# Side-chain swaps in a minibinder against a peroxiredoxin

The target is a peroxiredoxin from Planctomycetia, a member of a family of peroxide-reducing enzymes. Its site consists mostly of loops, bearing a mix of aromatic, aliphatic and polar side chains.

Target sequence: MNPNASLAPRDSLIPLGAQAPDFVLDTQTRGQTWRLSDHLKSGEAVLSFFPFAFTGVCTSEMQCITAELERLGDRQAQAVGISGDSGPALKAWADQLGLRHTLLSDAHRSVCRAYGLYWPELNVAWRGTVVVGANGRVRWAQKRQIPAAFNPDELLAALA

The starting binder is a helical, 91-residue miniprotein: HYEYFAEYFDNLSPEDARIVVRDHAQYVLDFEEEDPEGAYRVIRGLYYFYIRSSLARRVIEELIEEEDEEIRRILRRMRRIKRRLRRELNQ

A model of the two together, with the target as the first chain:
């Protein structure tokens, strides 16, 4: 069953100021779900989309984002990783690397499509980051080339 | 497009590569009825890995011998239609 089946896909990255589509996804933890609107009650959400678990580039990016949120005293922001990988695959990746983030399985690809971060050739999410403010609107978004190094300066500026 | 993923696959440990291959095959089992085009694209991606990465080829061949019949059938299907897949990827 796809609880996100009604989400409208986008052909390009969700724009600044747009209403962020609400969604619910399974986490890497069996039986646990994560809903965007629930977490926006506590502050902002940093949504990091990536095509595959286990890449060095995606690993470094997630670790970097977590470290920067911790330095900012990120009590008003939560970062999550989102890919089409299964919950078990995401769990294995997180366990191997000691990642503490919530990782979300976009198994139907509905969420990455709704955020304009779908890569159709491989049927996976593209690399990108979207910051959703507590009011439910996109405050910052960036789509990145697959091999590009992550530079946190723009994200930090958006969160500051 | 696909060249970056061959390099990606070659940088995985064998254990991680097995997880990735099995996860792709499991996706096809779980979603092919709902999204046959998406499932086909995943099989095509597996074929790309198979021809471009010696690690991926070795892992796929190992899993064909070791997995449940349903997973094995998906991995064998990728191999059986290789002429079609090769033509499409060269476009």
């Amino acid at each position: 069953m796809n609880p996100n089946a009604s989400l409208a896909p986008r052909d390009s990255l969700i724009p600044l100021g747009a209403q962020a589509p609400d969604f619910v996804l399974d986490t890497q933890t069996r039986g646990q779900t994560w809903r965007l609107s629930d977490h926006l009650k506590s502050g902002e959400a940093v949504l990091s989309f990536f095509p595959f678990a286990f890449t060095g580039v995606c690993t470094s990016e997630m670790q970097c984002i977590t470290a920067e949120l911790e330095r900012l005293g990120d009590r008003q922001a939560q970062a999550v990783g989102i890919s089409g990988d299964s919950g078990p695959a995401l769990k294995a990746w997180a366990d191997q690397l000691g990642l503490r983030h919530t990782l979300l399985s976009d198994a139907h690809r509905s969420v990455c499509r709704a955020y304009g971060l779908y890569w159709p050739e491989l049927n996976v999410a593209w690399r990108g980051t979207v910051v959703v403010g507590a009011n439910g609107r996109v405050r910052w978004a960036q789509k990145r080339q697959i091999p590009a190094a992550f530079n946190p300066d723009e994200l930090l500026a958006a969160l500051a | 497009h696909y060249e970056y993923f061959a390099e990606y696959f070659d940088n995985l440990s064998p254990e991680d590569a097995r997880i990735v291959v099995r996860d792709h095959a499991q996706y096809v089992l779980d979603f092919e009825e709902e999204d046959p085009e998406g499932a086909y694209r995943v099989i095509r991606g597996l074929y790309y890995f198979y021809i471009r990465s010696s690690l991926a080829r070795r892992v796929i061949e190992e899993l064909i011998e070791e997995e449940d019949e349903e997973i094995r059938r998906i991995l064998r299907r990728m191999r059986r239609i290789k002429r079609r897949l090769r033509r499409e990827l060269n476009q």

All structures and outcomes here reflect a computed view of the interface, and none is a laboratory measurement. Each variant makes one or more swaps in the incumbent, the best binder design so far, and is compared with it.

## Variant 1

What does leucine in place of Phe31 do in the binder's second helix?

Prediction: The variant ranks far lower, and the starting design stays. Phe31 rests against target Ala107 and His108, whereas the leucine version cannot be placed reliably on the target. A broad, flat ring may suit this patch better than a branched chain.

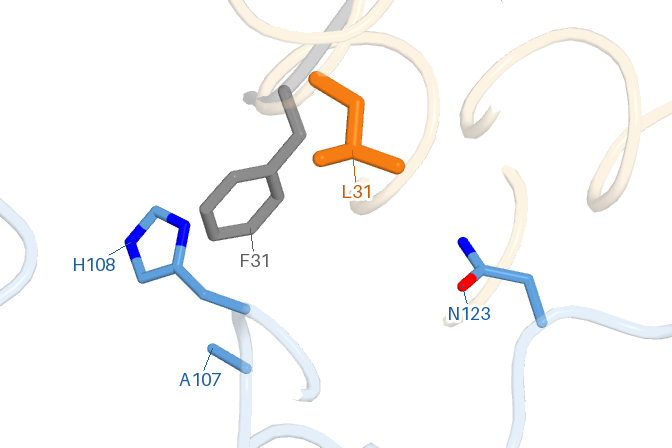
Leucine (orange) in place of Phe31 (gray), with target Ala107, His108 and Asn123 (blue). Throughout, dashed lines are the polar contacts of just the one model drawn; the discussion ignores those that don't recur across predictions.

## Variant 2

How does isoleucine in place of Val20, also in helix 2, fare?

Prediction: Predicted affinity increases, making this the incumbent. Both side chains touch target Phe54, and the extra carbon plausibly fills the space beside that ring more fully. Elsewhere, binder His1 gains contact with target Trp119 and Trp126.

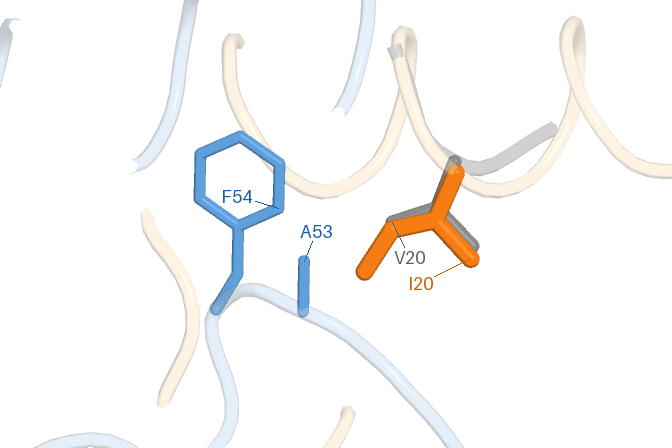
Isoleucine in place of Val20, with target Ala53 and Phe54.

## Variant 3

What follows from methionine in place of Glu34, late in helix 2?

Prediction: The swap is predicted to impair binding and is dropped. Glu34 hydrogen-bonds to target His108, while methionine finds no lasting partner, suggesting that the polar tip matters. Binder His1 also leaves the target's tryptophans.

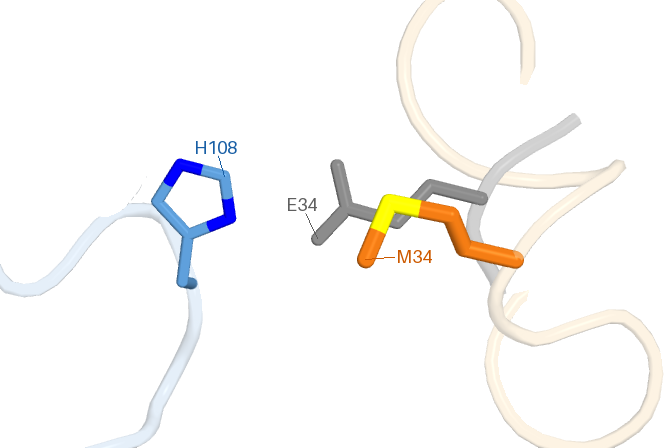
Methionine in place of Glu34, with target His108.

## Variant 4

What happens with aspartate in place of His1, alanine in place of Asp16 and histidine in place of Phe31?

Prediction: The combination is inferior by the score and is set aside. At the binder's N-terminus, Asp1 keeps target Trp126 but loses Trp119. In helix 2, Ala16 still touches target Phe54 but cannot hydrogen-bond to Gln96. His31 only grazes target Ala107 and His108, and binder Glu34 loses its bond to the latter. Any of these losses could contribute.

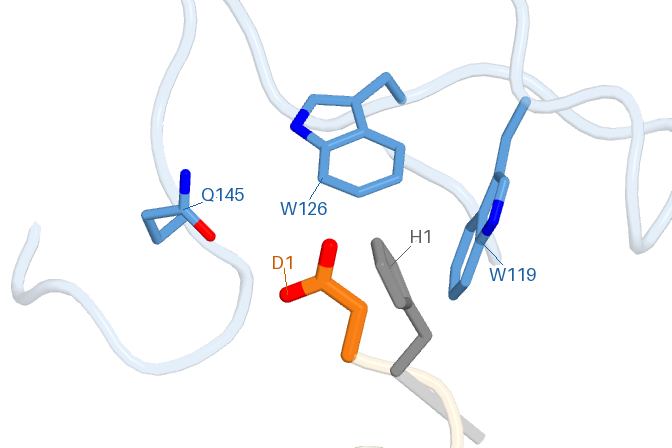
Aspartate in place of His1, with target Trp119, Trp126 and Gln145.

## Variant 5

How do phenylalanine in place of Leu12, leucine in place of Ile19 and valine in place of Phe31 fare together?

Prediction: Predicted affinity decreases sharply, so the incumbent stands. Binder Leu12, in a loop, and Ile19, in helix 2, both lie against target Phe54 beforehand. The variant has no dependable docked arrangement from which to read new contacts. Losing Phe31 is a reasonable suspect given variant 1, but is not isolated here.

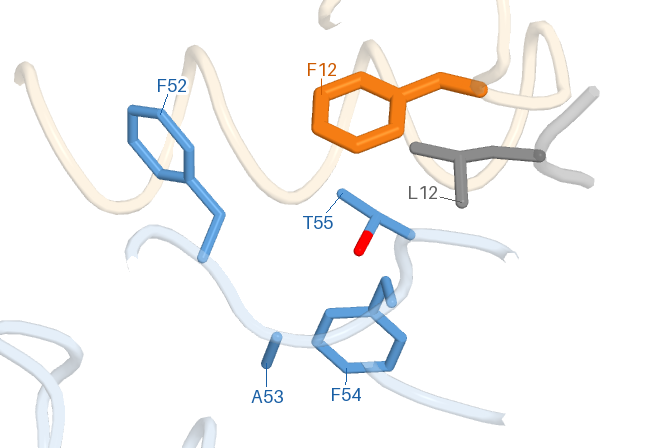
Phenylalanine in place of Leu12, with target Phe52, Ala53, Phe54 and Thr55.

## Variant 6

What does leucine in place of Ile19 do alone?

Prediction: It ranks lower and is not kept. Isoleucine spans target Phe54 and Ala89, while leucine reaches only Ala89. The two are the same size, so the position of the branch probably matters. Helix 1 contacts also rearrange, with binder Phe5 trading target Pro51 and Ile146 for Leu122.

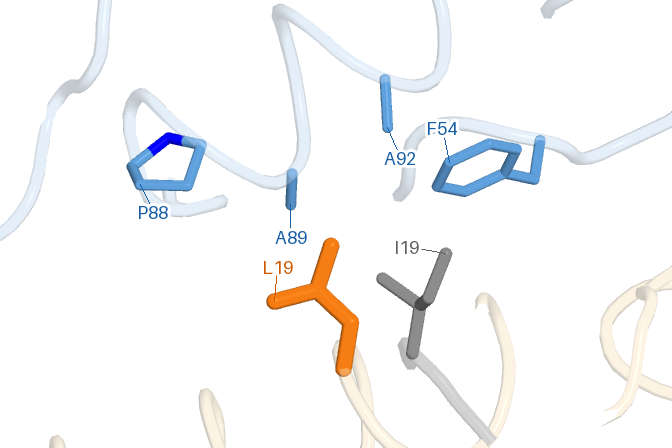
Leucine in place of Ile19, with target Phe54, Pro88, Ala89 and Ala92.

## Variant 7

What comes of valine in place of both Tyr4 and Phe5, with lysine in place of Asp16?

Prediction: These swaps are predicted to impair binding, and none carries forward. In helix 1, Phe5 nestles among target Pro51, Phe52, Thr55, Trp119 and Ile146, of which valine retains only Trp119. Val4 touches target Ile146 as well as Pro147, and Lys16 preserves the contacts with target Phe54 and Gln96. The missing Phe5 ring is thus a likely cause, though binder Tyr27 and Arg41 also lose their earlier hydrogen bonds.

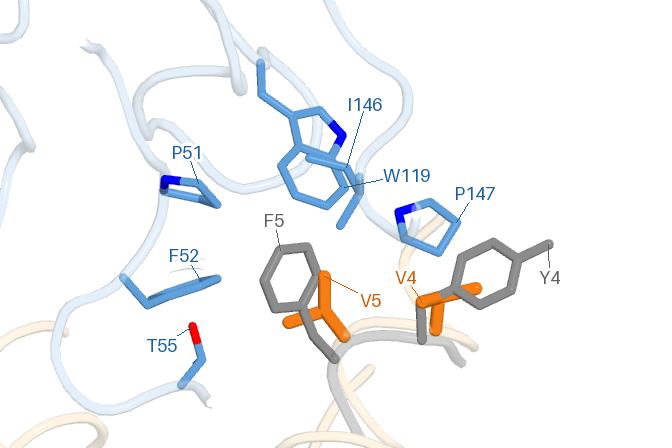
Valine in place of both Phe5 and Tyr4, with target Pro51, Phe52, Thr55, Trp119, Ile146 and Pro147.

## Variant 8

How does the design respond to glutamate in place of Asp23, midway along helix 2?

Prediction: Computed affinity decreases, and aspartate stays. Asp23 hydrogen-bonds to the backbone and side chain of target Ser86, despite the nearby negative charge of target Asp85. Glutamate keeps that unfavorable neighbor and loses the bonds, presumably because it is too long to align with the serine.

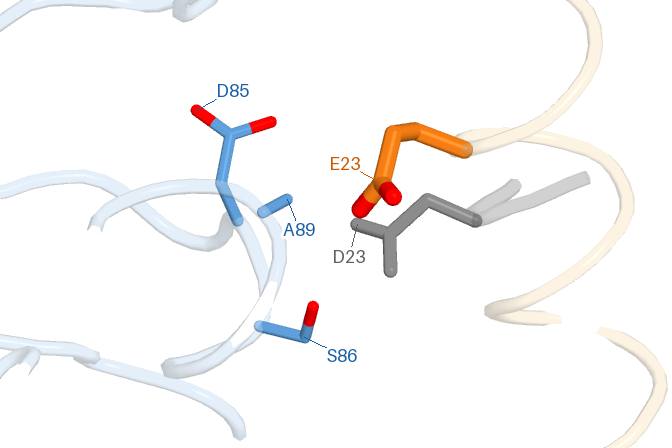
Glutamate in place of Asp23, with target Asp85, Ser86 and Ala89.

## Variant 9

What is the effect of glutamate in place of Tyr8 in helix 1?

Prediction: The swap is predicted to improve binding and joins Ile20 in the incumbent. Glutamate maintains tyrosine's contact with target Thr55 and adds a hydrogen bond to the backbone of Gly56. Carboxylates are good partners for backbone NH groups, which may explain the gain.

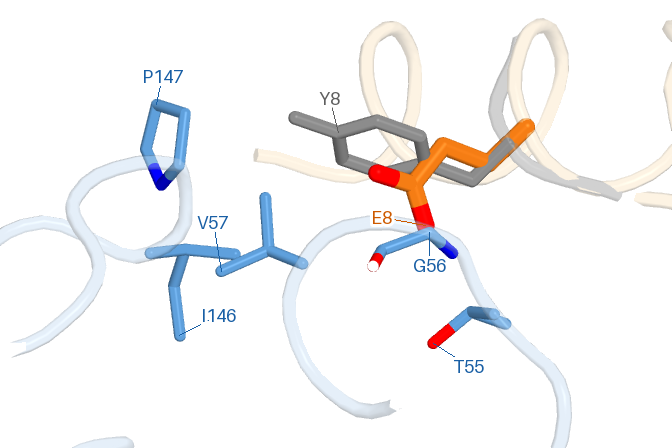
Glutamate in place of Tyr8, with target Thr55, Gly56 and Val57.

## Variant 10

Where does tyrosine in place of Glu34 leave the design?

Prediction: It ranks lower, so Glu34 remains. Like methionine, tyrosine gives up the hydrogen bond to target His108 and makes no consistent contact in return. Binder His1 again loses target Trp126. Bulk appears to be a poor substitute for the carboxylate.

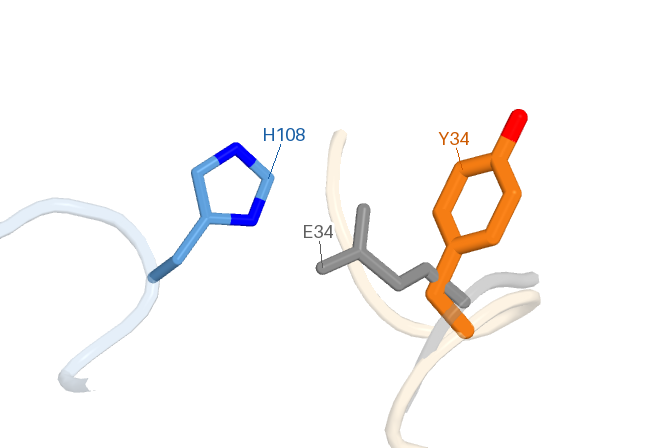
Tyrosine in place of Glu34, with target His108.

## Variant 11

What does arginine in place of His24 do in helix 2?

Prediction: Predicted affinity increases greatly, and the swap is kept. Arginine still lies against target Phe52 and now hydrogen-bonds to the backbone of Leu122. Binder Ile20 gains packing with target Phe52, as does binder Tyr27 with target Asn123. The longer reach and closer fit seem to outweigh repulsion from nearby target Arg109.

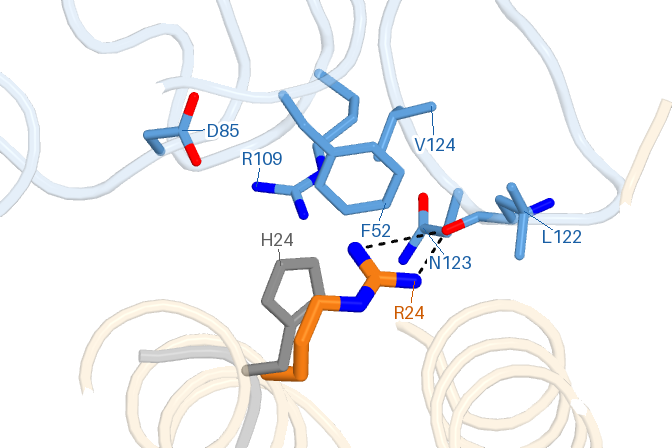
Arginine in place of His24, with target Phe52, Asp85, Arg109, Leu122 and Asn123.

## Variant 12

How do glycine in place of His1, arginine in place of Tyr2 and asparagine in place of Arg41 compare with the incumbent?

Prediction: The variant is superior by the score, and all three swaps carry forward. Gly1 loses target Trp126 and only brushes Trp119. Arg2 keeps target Leu122 but loses Glu121. In helix 3, Asn41 preserves the hydrogen bond to the backbone of target Pro120, while binder Tyr27 loses its bond to target Asn123. These losses do not explain the gain, and no single swap can be credited.

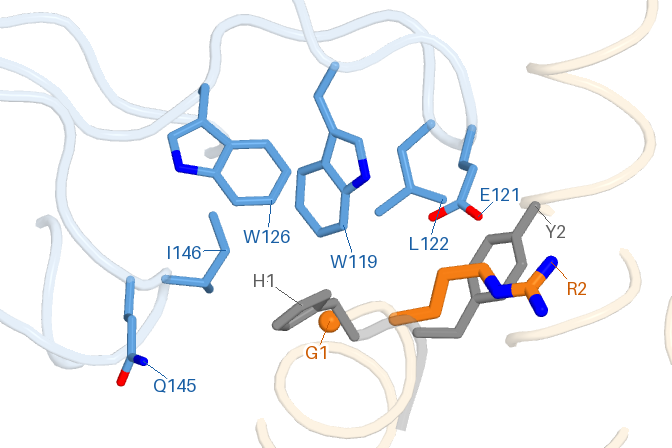
Arginine in place of Tyr2 and glycine in place of His1, with target Trp119, Glu121, Leu122 and Trp126.

## Variant 13

What results from methionine in place of Leu12, tryptophan in place of Tyr27 and lysine in place of Arg52?

Prediction: The ranking is about level, and the incumbent stays. Met12 has only a light hold on target Phe54 and Thr55, while Trp27 adds a hydrogen bond to the backbone of target Ala107. Binder position 52, in helix 3, has no regular partner either way. Binder Gly38 and Phe49 lose target Asn123 and Phe52, respectively. These changes may cancel, or each may matter little.

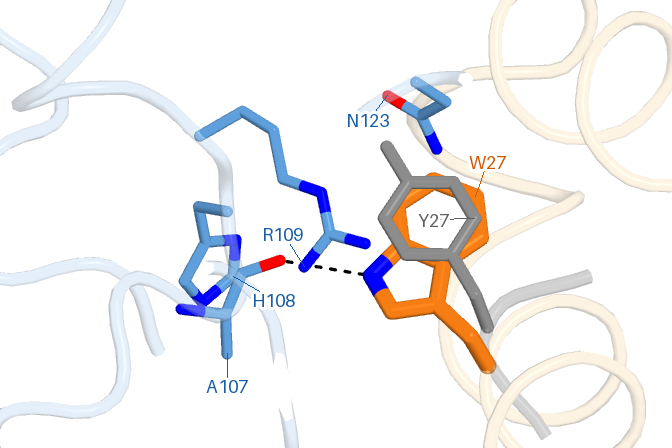
Tryptophan in place of Tyr27, with target Ala107, His108, Arg109 and Asn123.

## Variant 14

What about tyrosine in place of Asp23, glycine in place of Phe31 and glutamate in place of Asn41?

Prediction: The set ranks far lower and is discarded. No trustworthy arrangement of the complex emerges. The replaced residues engage target Ser86, Ala107, His108 and Pro120, so several footholds are probably disturbed at once, in unknown proportions.

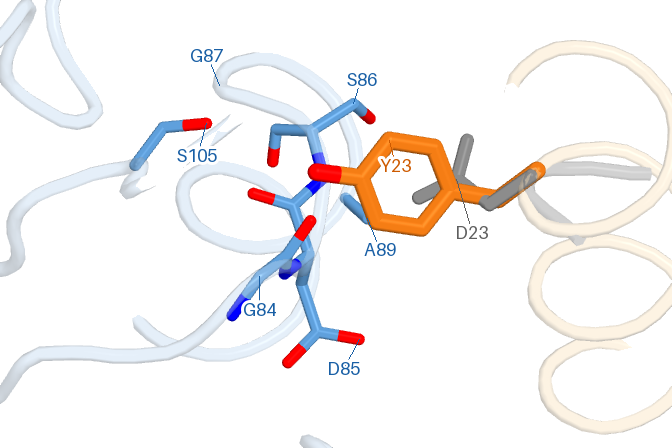
Tyrosine in place of Asp23, overlaid on the incumbent's pose, with target Asp85, Ser86 and Ala89.

## Variant 15

How does leucine in place of Phe31 fare in the present incumbent?

Prediction: Modelled affinity decreases, though less severely than in variant 1, and Phe31 stays. Leucine loses target Ala107 and scarcely reaches His108. The binder shifts: its Arg24 gains a salt bridge with target Asp85, but its Phe5 leaves target Pro51 and Thr55. The swaps accumulated since the start may cushion the loss of the ring.

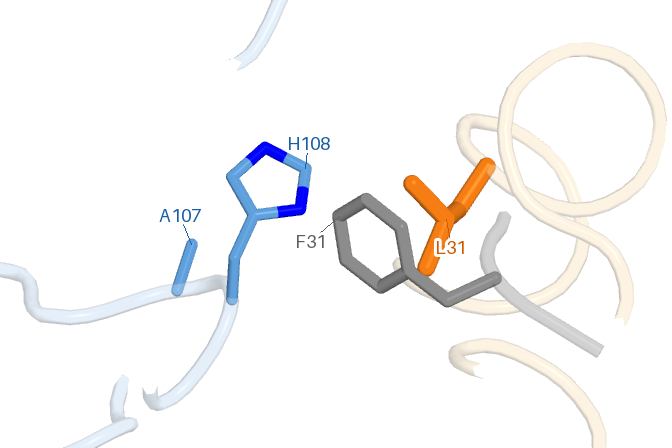
Leucine in place of Phe31, with target Ala107 and His108.

## Variant 16

What does tryptophan in place of Tyr27 do by itself?

Prediction: Predicted affinity is essentially unchanged, and tyrosine is retained. Either ring lies against target Arg109 and Asn123. Tryptophan's added hydrogen bond to the backbone of target Ala107 brings no evident benefit, perhaps because it merely replaces one to water.

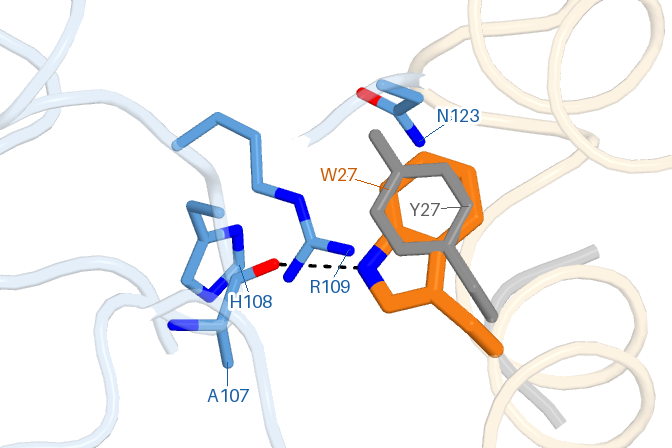
Tryptophan in place of Tyr27, beside target Ala107, His108, Arg109 and Asn123.

## Variant 17

What follows from leucine in place of Ile81 in helix 5?

Prediction: The variant ranks about the same and is not adopted. Neither side chain makes sustained contact with the target, which probably explains why this conservative swap is tolerated.

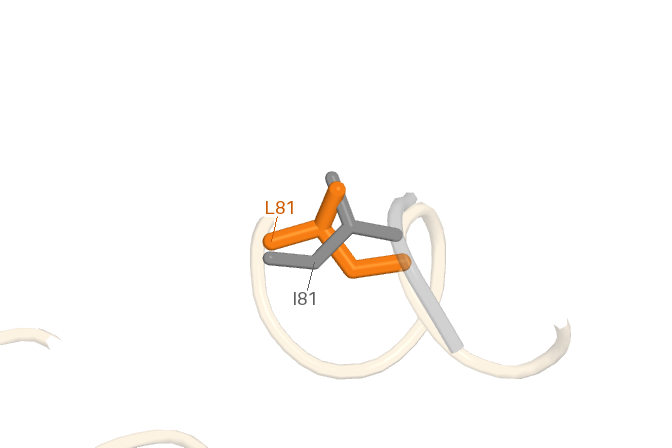
Leucine in place of Ile81, with no target residue near enough to draw.

## What this target wants from a binder

The best design overall is variant 12, which ranks far higher than the start and has a confidently predicted interface. It carries the new residues Gly1, Arg2, Glu8, Ile20, Arg24 and Asn41.

Final sequence: GREYFAEEFDNLSPEDARIIVRDRAQYVLDFEEEDPEGAYNVIRGLYYFYIRSSLARRVIEELIEEEDEEIRRILRRMRRIKRRLRRELNQ

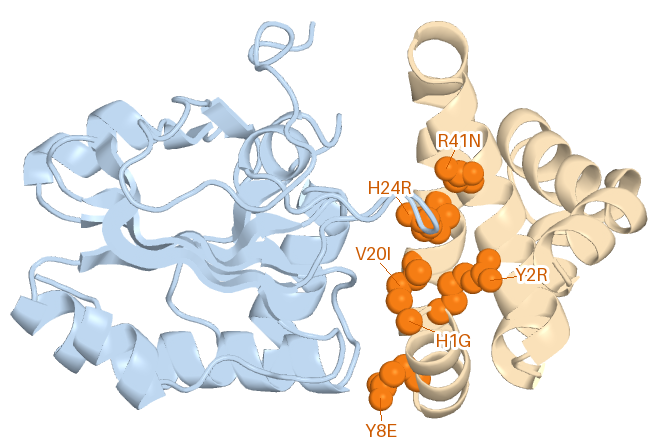
The final complex, with the target pale blue, the binder pale orange and the side chains that differ from the start as orange spheres.

The predictions favor a hydrophobic center built from binder helices 1 and 2 and their connecting loop. Binder Leu12, Ile19 and Ile20 gather around target Phe54, with isoleucine preferred over leucine at 19 and over valine at 20. Aromatic rings flank this center: binder Phe5 near target Phe52 and Trp119, tyrosine or tryptophan at 27 against target Arg109, and, with the clearest support, Phe31 on target Ala107 and His108.

They also favor polar side chains of suitable reach: Glu8 to the backbone of target Gly56, the short Asp23 to target Ser86, and Glu34 to target His108. Arg24, reaching the backbone of target Leu122, gives the largest predicted gain. Gly1, Arg2 and Asn41 are supported only as a group.

The predictions argue against replacing Phe31 with a smaller residue, lengthening Asp23, exchanging Glu34 for a bulky neutral side chain and, less certainly, shrinking Phe5.